Designing a minibinder against an N-acetyltransferase

The surface this binder covers is an exposed strand near the start of an N-acetyltransferase from Pseudomonadota, together with the loops and helices beside it. The strand offers backbone hydrogen bonds and a run of leucines, with charged residues on either side. Every structure here is computed, and each edit's effect is inferred from a prediction rather than measured.

The target: MDKPTVALLLAESPHDLEAVRLLFAEYAGGLGIDLEFQDFERELATLPGDYAAPRGGLLLAHVDGALAGCCALRPLDTSDYPNAAEMKRLYVRKAFRGFGLGRELAEAALNAARQMGYDHVLLDTLDDMESARALYTELGFESIPPYYHNPIAGAHYLKASIA

The starting binder: SRRIFLMVRVYDEDSDDDDDNVTMWGALLDGNKLTLKSTRPKELAELAPDDLVEGIEVDEDGRVTITFTRELDVHEIAEVLIELAKKILQ

Modelled complex:
């Protein structure tokens, strides 16, 4: 039985950006909560927006040639941590879960942030499962106080030092 | 030249061990030349040229340079790297 071929790449072309829009919309729908809809619509309409090179990036994953997931990186100039980026929109399509693709996307985003010269990567997540917490701990994330006001209760705020 | 972020991984279909794979991480693209790291750099360098790959060299630090026969976009590069990995694995 063949194991899947994995390819991760930064989104560059208009075709890649359409794939990112699709996955971001799936990500938002899967949360089942309001993400300040006008802000999210504006993010989609202006992509790559804050995720544009050279200070940001949009990662896509393909598994056996099929679009499987994404992760996004943008500068975070307003935190208490200087020279920081924010990791956002880490998402793996349901069919492609269970063999570590989320970890690979997050690792790739951390490596990209390191190469861009950031000292810290921050994120927030609603995912409170032990498997997600273990993943972020293994990647070097630790809990921090909230770094922005989020009207959605129950978010966890994490930071990795990558310098 | 420009920095790229590309990773491909191809598993050995004859092995039960997930650690039996060929992985390549692209880093620097300069025209038709890609510098990358791999889990199997010497095996890459032993592969014969084809219609898209003019040559593959490895330095003493294990850094791999692939010279393509023309400039390729990142998706074409990913496809070539997958095929090179398959050749190593059979």
């Amino acid at each position: 039985m063949d194991k899947p071929t994995v390819a991760l790449l930064l989104a560059e072309s208009p075709h890649d950006l359409e794939a990112v829009r699709l996955l971001f919309a799936e990500y938002a729908g899967g949360l089942g909560i309001d993400l300040e809809f006008q802000d999210f619509e504006r993010e989609l309409a202006t992509l790559p927006g804050d995720y544009a090179a050279p200070r940001g990036g949009l990662l896509l994953a393909h598994v056996d040639g099929a679009l499987a997931g994404c992760c996004a990186l943008r500068p975070l100039d307003t935190s208490d941590y200087p020279n920081a980026a924010e990791m956002k929109r880490l998402y793996v399509r349901k069919a492609f879960r269970g063999f570590g693709l989320g970890r690979e996307l997050a690792e790739a985003a951390l490596n990209a942030a390191r190469q861009m010269g950031y000292d810290h990567v921050l994120l927030d997540t609603l995912d409170d499962m032990e498997s997600a917490r273990a993943l972020y701990t293994e990647l070097g994330f630790e809990s921090i106080p909230p770094y922005y006001h989020n009207p959605i209760a129950g978010a966890h705020y994490l930071k990795a030092s990558i310098a | 030249s420009r920095r790229i972020f590309l990773m491909v991984r191809v598993y050995d279909e004859d092995s039960d061990d997930d650690d039996d794979n060929v992985t390549m991480w692209g880093a620097l693209l300069d025209g038709n030349k890609l510098t990358l790291k791999s889990t199997r750099p010497k095996e890459l360098a032993e592969l014969a040229p084809d219609d898209l790959v003019e040559g593959i060299e490895v330095d003493e630090d294990g850094r791999v340079t692939i010279t393509f026969t023309r400039e390729l976009d990142v998706h074409e590069i990913a496809e070539v790297l997958i095929e090179l990995a398959k050749k190593i694995l059979q």

The binder's first strand pairs with the target's, with Phe5, Met7 and Arg9 hydrogen-bonding through the backbone to target Leu10, Leu8 and Val6. Each candidate edits the current lead, initially this design.

Could p.Phe5Trp and p.Val10Pro cost the binder some of its grip? Yes, the predicted grip loosens sharply, with no reliable pose. Tryptophan may crowd the spot where Phe5 rests on target Leu10, and proline, lacking a backbone NH, may distort the binder's strand.

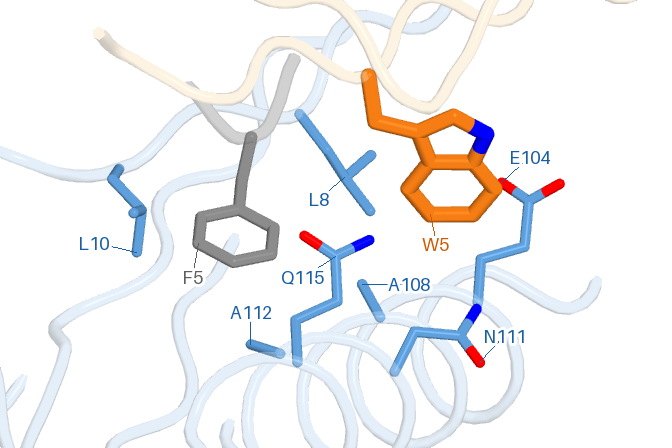
Here p.Phe5Trp is overlaid on the earlier pose near target Leu8, Leu10 and Ala108, with the old side chain gray, the new one orange and target residues blue. Dashes in these pictures mark polar contacts in a single prediction; the text counts only contacts that most of the models share.

Would p.Met7Phe and p.Trp25Leu hurt how the binder sticks? No, they are predicted to help, and this becomes the current lead. Phe7 keeps methionine's backbone bond and packing with target Leu8, while position 25 has no lasting target contact either way. The contacts don't reveal which edit matters.

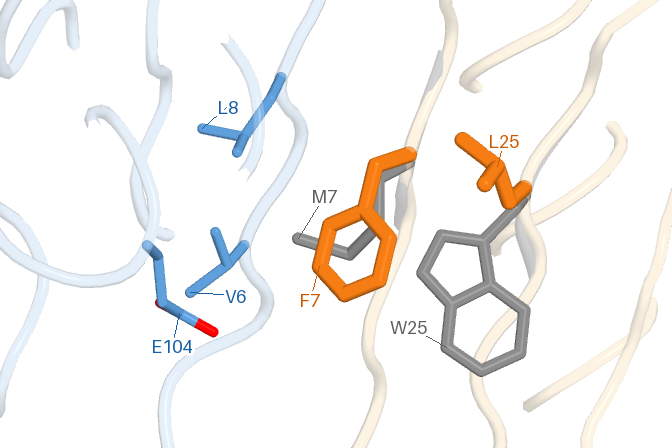
The edits p.Met7Phe and p.Trp25Leu, with target Val6, Leu8 and Glu104.

Which way does predicted affinity move with p.Arg2Lys and p.His75Trp? Steeply downward, and the pose becomes uncertain. In the lead, Arg2 forms a salt bridge with target Glu12, and His75 sits against target Leu9 and hydrogen-bonds to target Asp16. Tryptophan may be too bulky there.

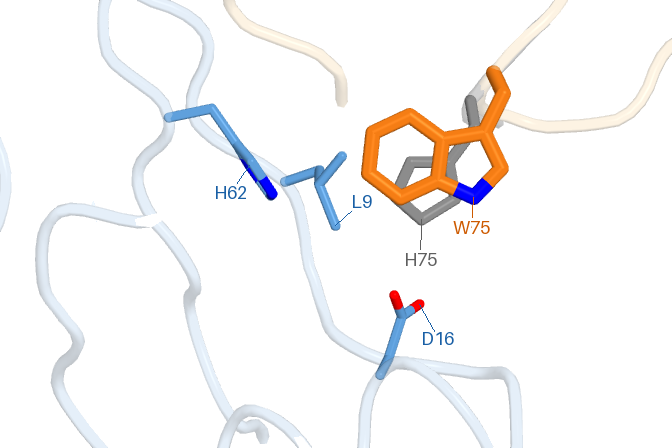
An overlay of p.His75Trp on the earlier pose, beside target Leu9, Asp16 and His62.

True or false: p.Phe7Met, p.Leu28Ile and p.His75Asp would favor binding. False; predicted binding is about the same, and the lead stays. Met7 still meets target Leu8, and position 28 stays off the interface. Asp75 trades histidine's contacts for a hydrogen bond to target Ser13 and sits near the like-charged target Asp16. New packing by binder Phe5 and Arg9 may compensate.

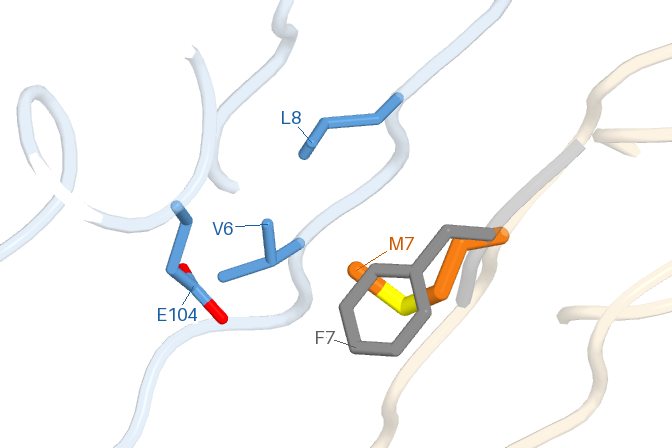
The edit p.Phe7Met among target Val6, Leu8 and Glu104.

Could p.Arg9Ile and p.Val74Leu weaken the grip? Yes, the modelled grip is far weaker, with no dependable pose. Isoleucine cannot form Arg9's salt bridge with target Glu104, and leucine enlarges a side chain resting on target Glu12, but the cause is unresolved.

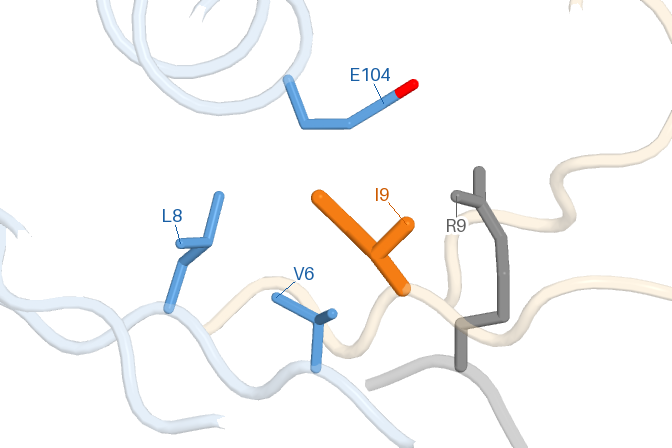
The edit p.Arg9Ile with target Val6, Leu8 and Glu104.

Would p.Phe7Tyr, p.Val10Met and p.Ile82Thr hurt binding? Yes, they are predicted to. Tyr7 adds a hydrogen bond to target Glu104, and Met10 packs on target Thr5, which valine only grazed. The smaller, polar Thr82 gives up most of isoleucine's contact with that threonine, perhaps outweighing those gains.

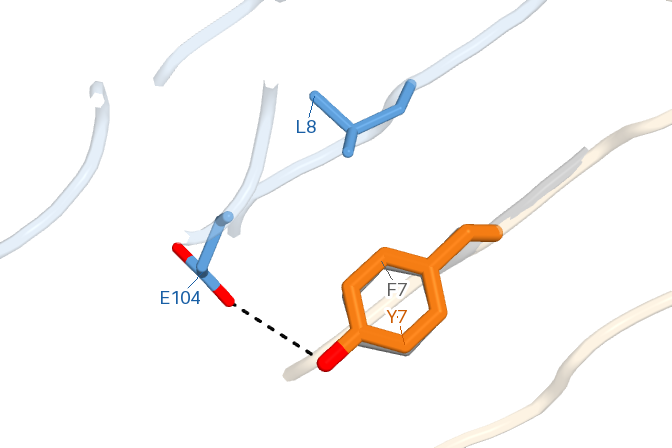
The edit p.Phe7Tyr beside target Leu8 and Glu104.

Where does affinity go with p.Arg9Pro and p.Asp18Glu? Far downward in the prediction, with no trustworthy pose. Proline removes the charge facing target Glu104 and probably disrupts strand pairing at target Val6. Glu18 keeps the charge that paired Asp18 with target Lys3, so it seems the milder edit.

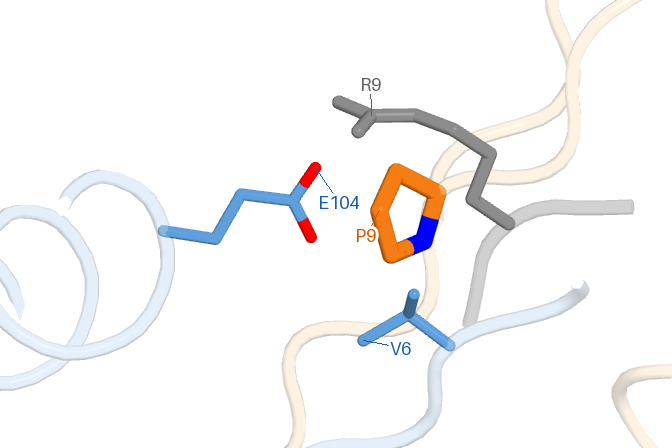
The edit p.Arg9Pro next to target Val6 and Glu104.

True or false: p.Phe5Met, p.Arg9Glu and p.Asp18Asn would improve on the current lead. False; they are expected to strongly disfavor binding. The lead's Phe5 nestles among target Leu10, Leu59, Ala108 and Ala112, whereas methionine reaches only the leucines. Glu9 puts a negative charge beside target Glu104, and Asn18 reduces the salt bridge with target Lys3 to a hydrogen bond. All three plausibly contribute.

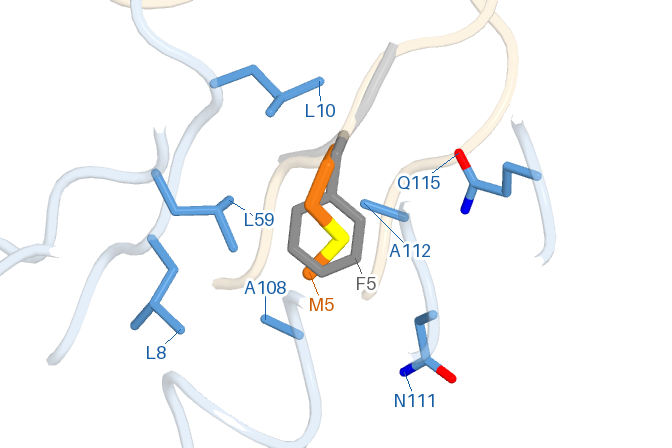
The edit p.Phe5Met amid target Leu10, Leu59, Ala108 and Ala112.

Could p.Ile4Lys and p.Val10Phe loosen the binder's hold? Yes, the computed hold is much looser, and no convincing pose emerges. Ile4 only brushes target Gln115, and Val10 target Thr5, so little direct contact is at stake. A ring at position 10 may not fit.

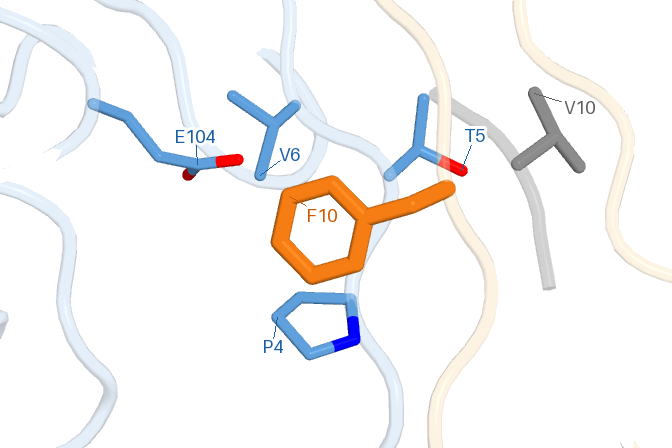
An overlay of p.Val10Phe on the earlier pose, near target Pro4, Thr5 and Val6.

Would p.Arg9Ile, p.Tyr11Asn and p.Asp16Trp make the binder stick less well? Yes, much less well, by prediction. Ile9 keeps the backbone bond to target Val6 but swaps the salt bridge with target Glu104 for packing. Asn11 still touches target Lys3 and adds a hydrogen bond to target Pro4's backbone, while Trp16 loses a faint contact with Lys3. No single culprit stands out.

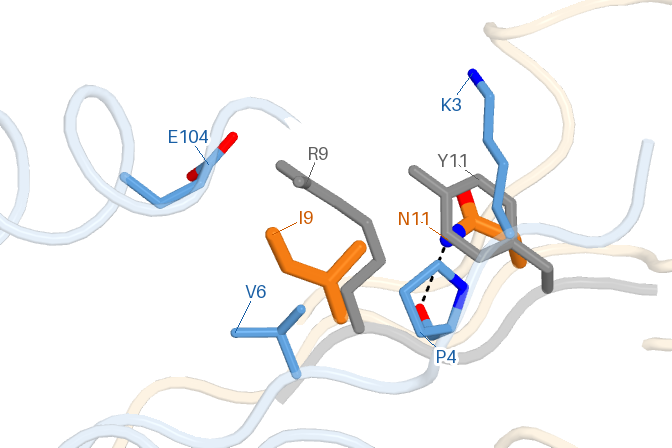
The edits p.Arg9Ile and p.Tyr11Asn with target Lys3, Pro4, Val6 and Glu104.

Which direction does modelled affinity take with p.Ile4Tyr, p.Phe7Tyr and p.Asp12Phe? Sharply downward. Tyr4 now leans on target Glu12, Tyr7 keeps its contacts with target Leu8, and Phe12, like aspartate, only skims target Lys3. The binder's second helix gains packing on target Leu9 and loses some on target Asp16. These shifts hardly explain so large a drop.

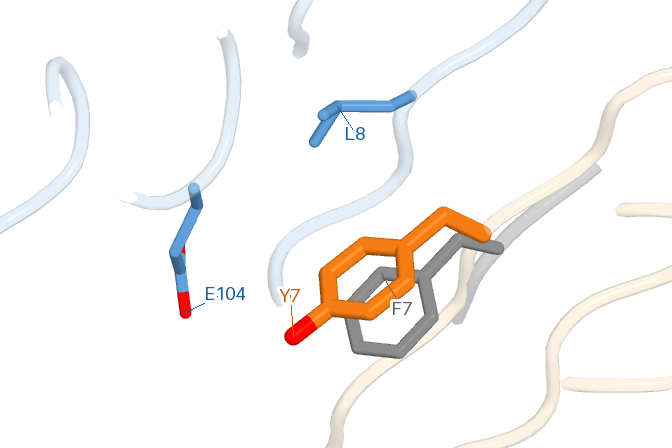
The edit p.Phe7Tyr shown with target Leu8 and Glu104.

True or false: p.Val10Ala and p.Asp12Glu would strengthen binding. False; they are predicted to weaken it. Ala10 still grazes target Thr5, and Glu12 loses aspartate's slight touch on target Lys3. With so little contact changing, one possibility is that alanine supports the binder's strand less well than valine.

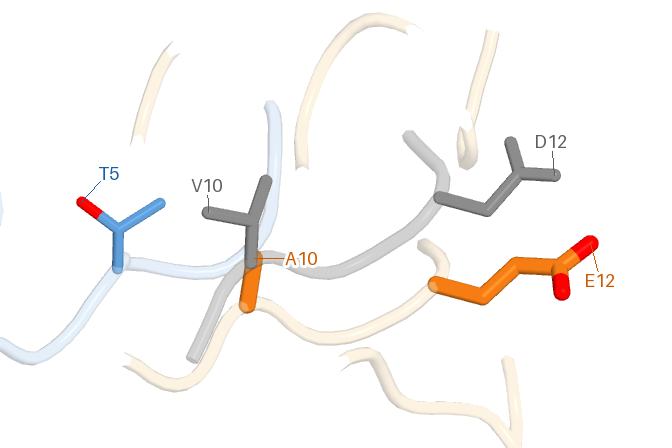
The edits p.Val10Ala and p.Asp12Glu, with target Thr5.

Could p.Phe7Trp and p.Val74Arg cost some grip? Yes, the predicted grip loosens despite new contacts. Trp7 extends beyond target Leu8 to Glu107 and Ala108, and Arg74 adds a salt bridge to target Glu12 and a hydrogen bond to target Leu10's backbone. Meanwhile binder Tyr11 and Ser15 let go of target Lys3, suggesting that the larger side chains shift the fit.

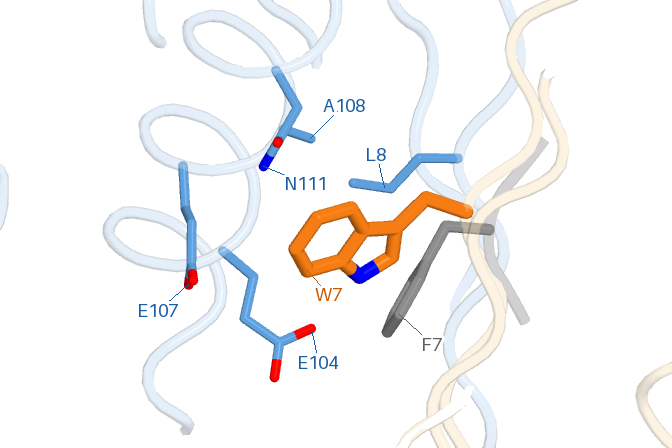
The edit p.Phe7Trp near target Leu8, Glu107 and Ala108.

Would p.Ile4Leu and p.Phe5Tyr hurt binding? No, the prediction shows no real effect, and the lead stands. Leu4 remains peripheral. Tyr5 keeps target Leu10 and Ala108, exchanging Leu59 and Ala112 for Asn111, so this site seems to tolerate a similar ring.

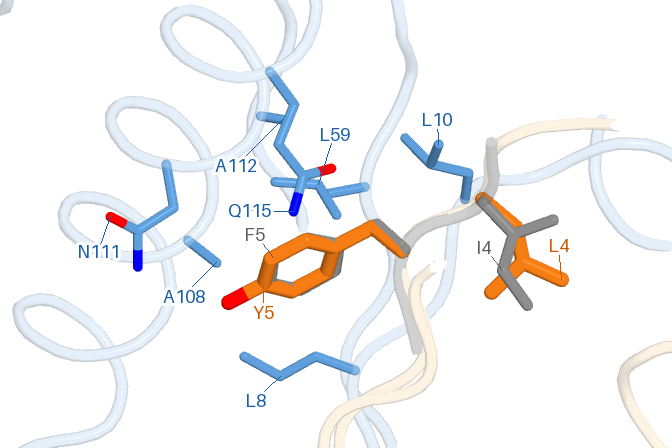
The edits p.Phe5Tyr and p.Ile4Leu around target Leu10, Ala108, Asn111 and Gln115.

Which way does affinity move with p.Arg9Ile, p.Ala27Thr and p.Val74Leu? Upward in the prediction, making this the current lead. Ile9 packs on target Val6 and Glu104 in place of the salt bridge, and Leu74 stays against target Glu12. Thr27 settles on target Gln115, which alanine scarcely reached, and binder Phe5 gains that contact too. The other two edits fared badly as a pair, so Thr27 makes the difference in this combination, perhaps by steadying that edge of the interface.

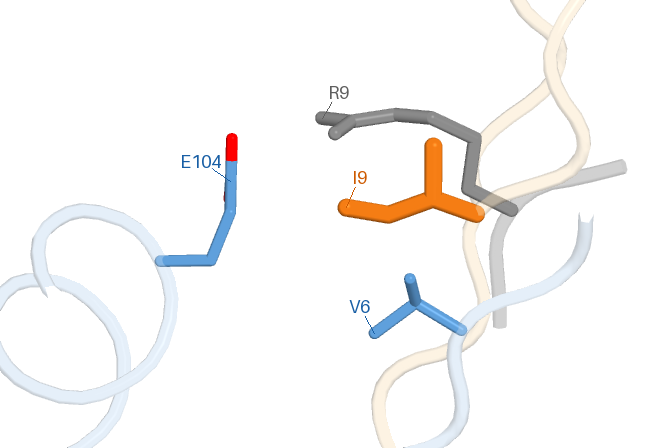
The edit p.Arg9Ile against target Val6 and Glu104.

True or false: p.Arg2Lys, p.Val8Leu and p.Val10Thr would favor binding. False; predicted binding falls steeply. Lys2 retains the salt bridge to target Glu12, and Leu8 still rests on target Ala7. Thr10 loses most of the packing that the new lead's Val10 makes with target Thr5, though that seems too little to account for the fall.

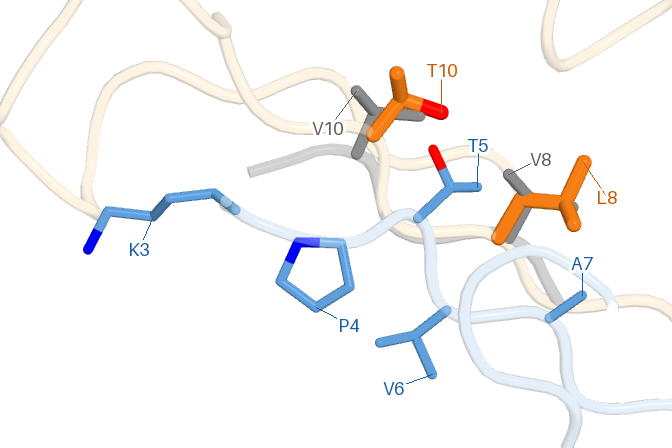
The edits p.Val8Leu and p.Val10Thr along target Thr5, Val6 and Ala7.

Could p.Arg40Lys and p.Glu79Asp cost the binder any grip? Yes, the computed grip loosens. Both edits keep their charge, and neither position holds a target contact before or after, so the interface offers no explanation.

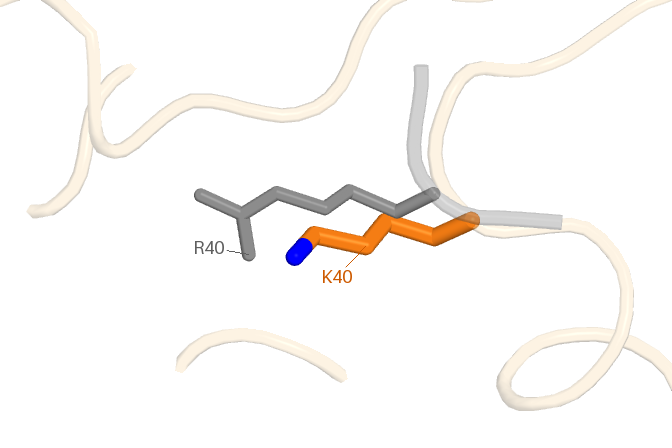
The edit p.Arg40Lys, with no target residue close enough to draw.

The best design overall carries p.Met7Phe, p.Trp25Leu, p.Arg9Ile, p.Ala27Thr and p.Val74Leu. Its interface is confidently modelled, and it is predicted to bind better than the start.

Its sequence: SRRIFLFVIVYDEDSDDDDDNVTMLGTLLDGNKLTLKSTRPKELAELAPDDLVEGIEVDEDGRVTITFTRELDLHEIAEVLIELAKKILQ

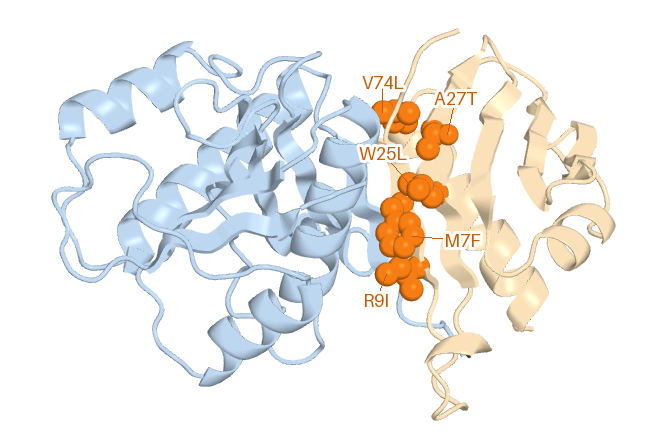
The whole final complex, with the target pale blue, the binder pale orange and side chains that differ from the start as orange spheres.

For this target, the predictions favor an unbroken binder strand, paired through positions 5, 7 and 9 with target Leu10, Leu8 and Val6. Position 5 suits phenylalanine, or tyrosine, in the largely hydrophobic site by target Leu10 and Ala108. Position 7 suits phenylalanine or methionine against target Leu8. Position 9 can face target Glu104 with arginine, or with isoleucine when accompanied by Thr27 on target Gln115 and Leu74 on target Glu12.

Around that strand, the favored design keeps Arg2 paired with target Glu12, His75 bonded to target Asp16, Val8 on target Ala7, and Val10 and Ile82 on target Thr5. Every candidate replacing Val10 is predicted to bind less well, always alongside other edits. With the same caveat, the predictions argue against proline in the strand, a negative charge at position 9, tryptophan at 5, 7 or 75, and tyrosine at 7, even where a larger side chain adds contacts.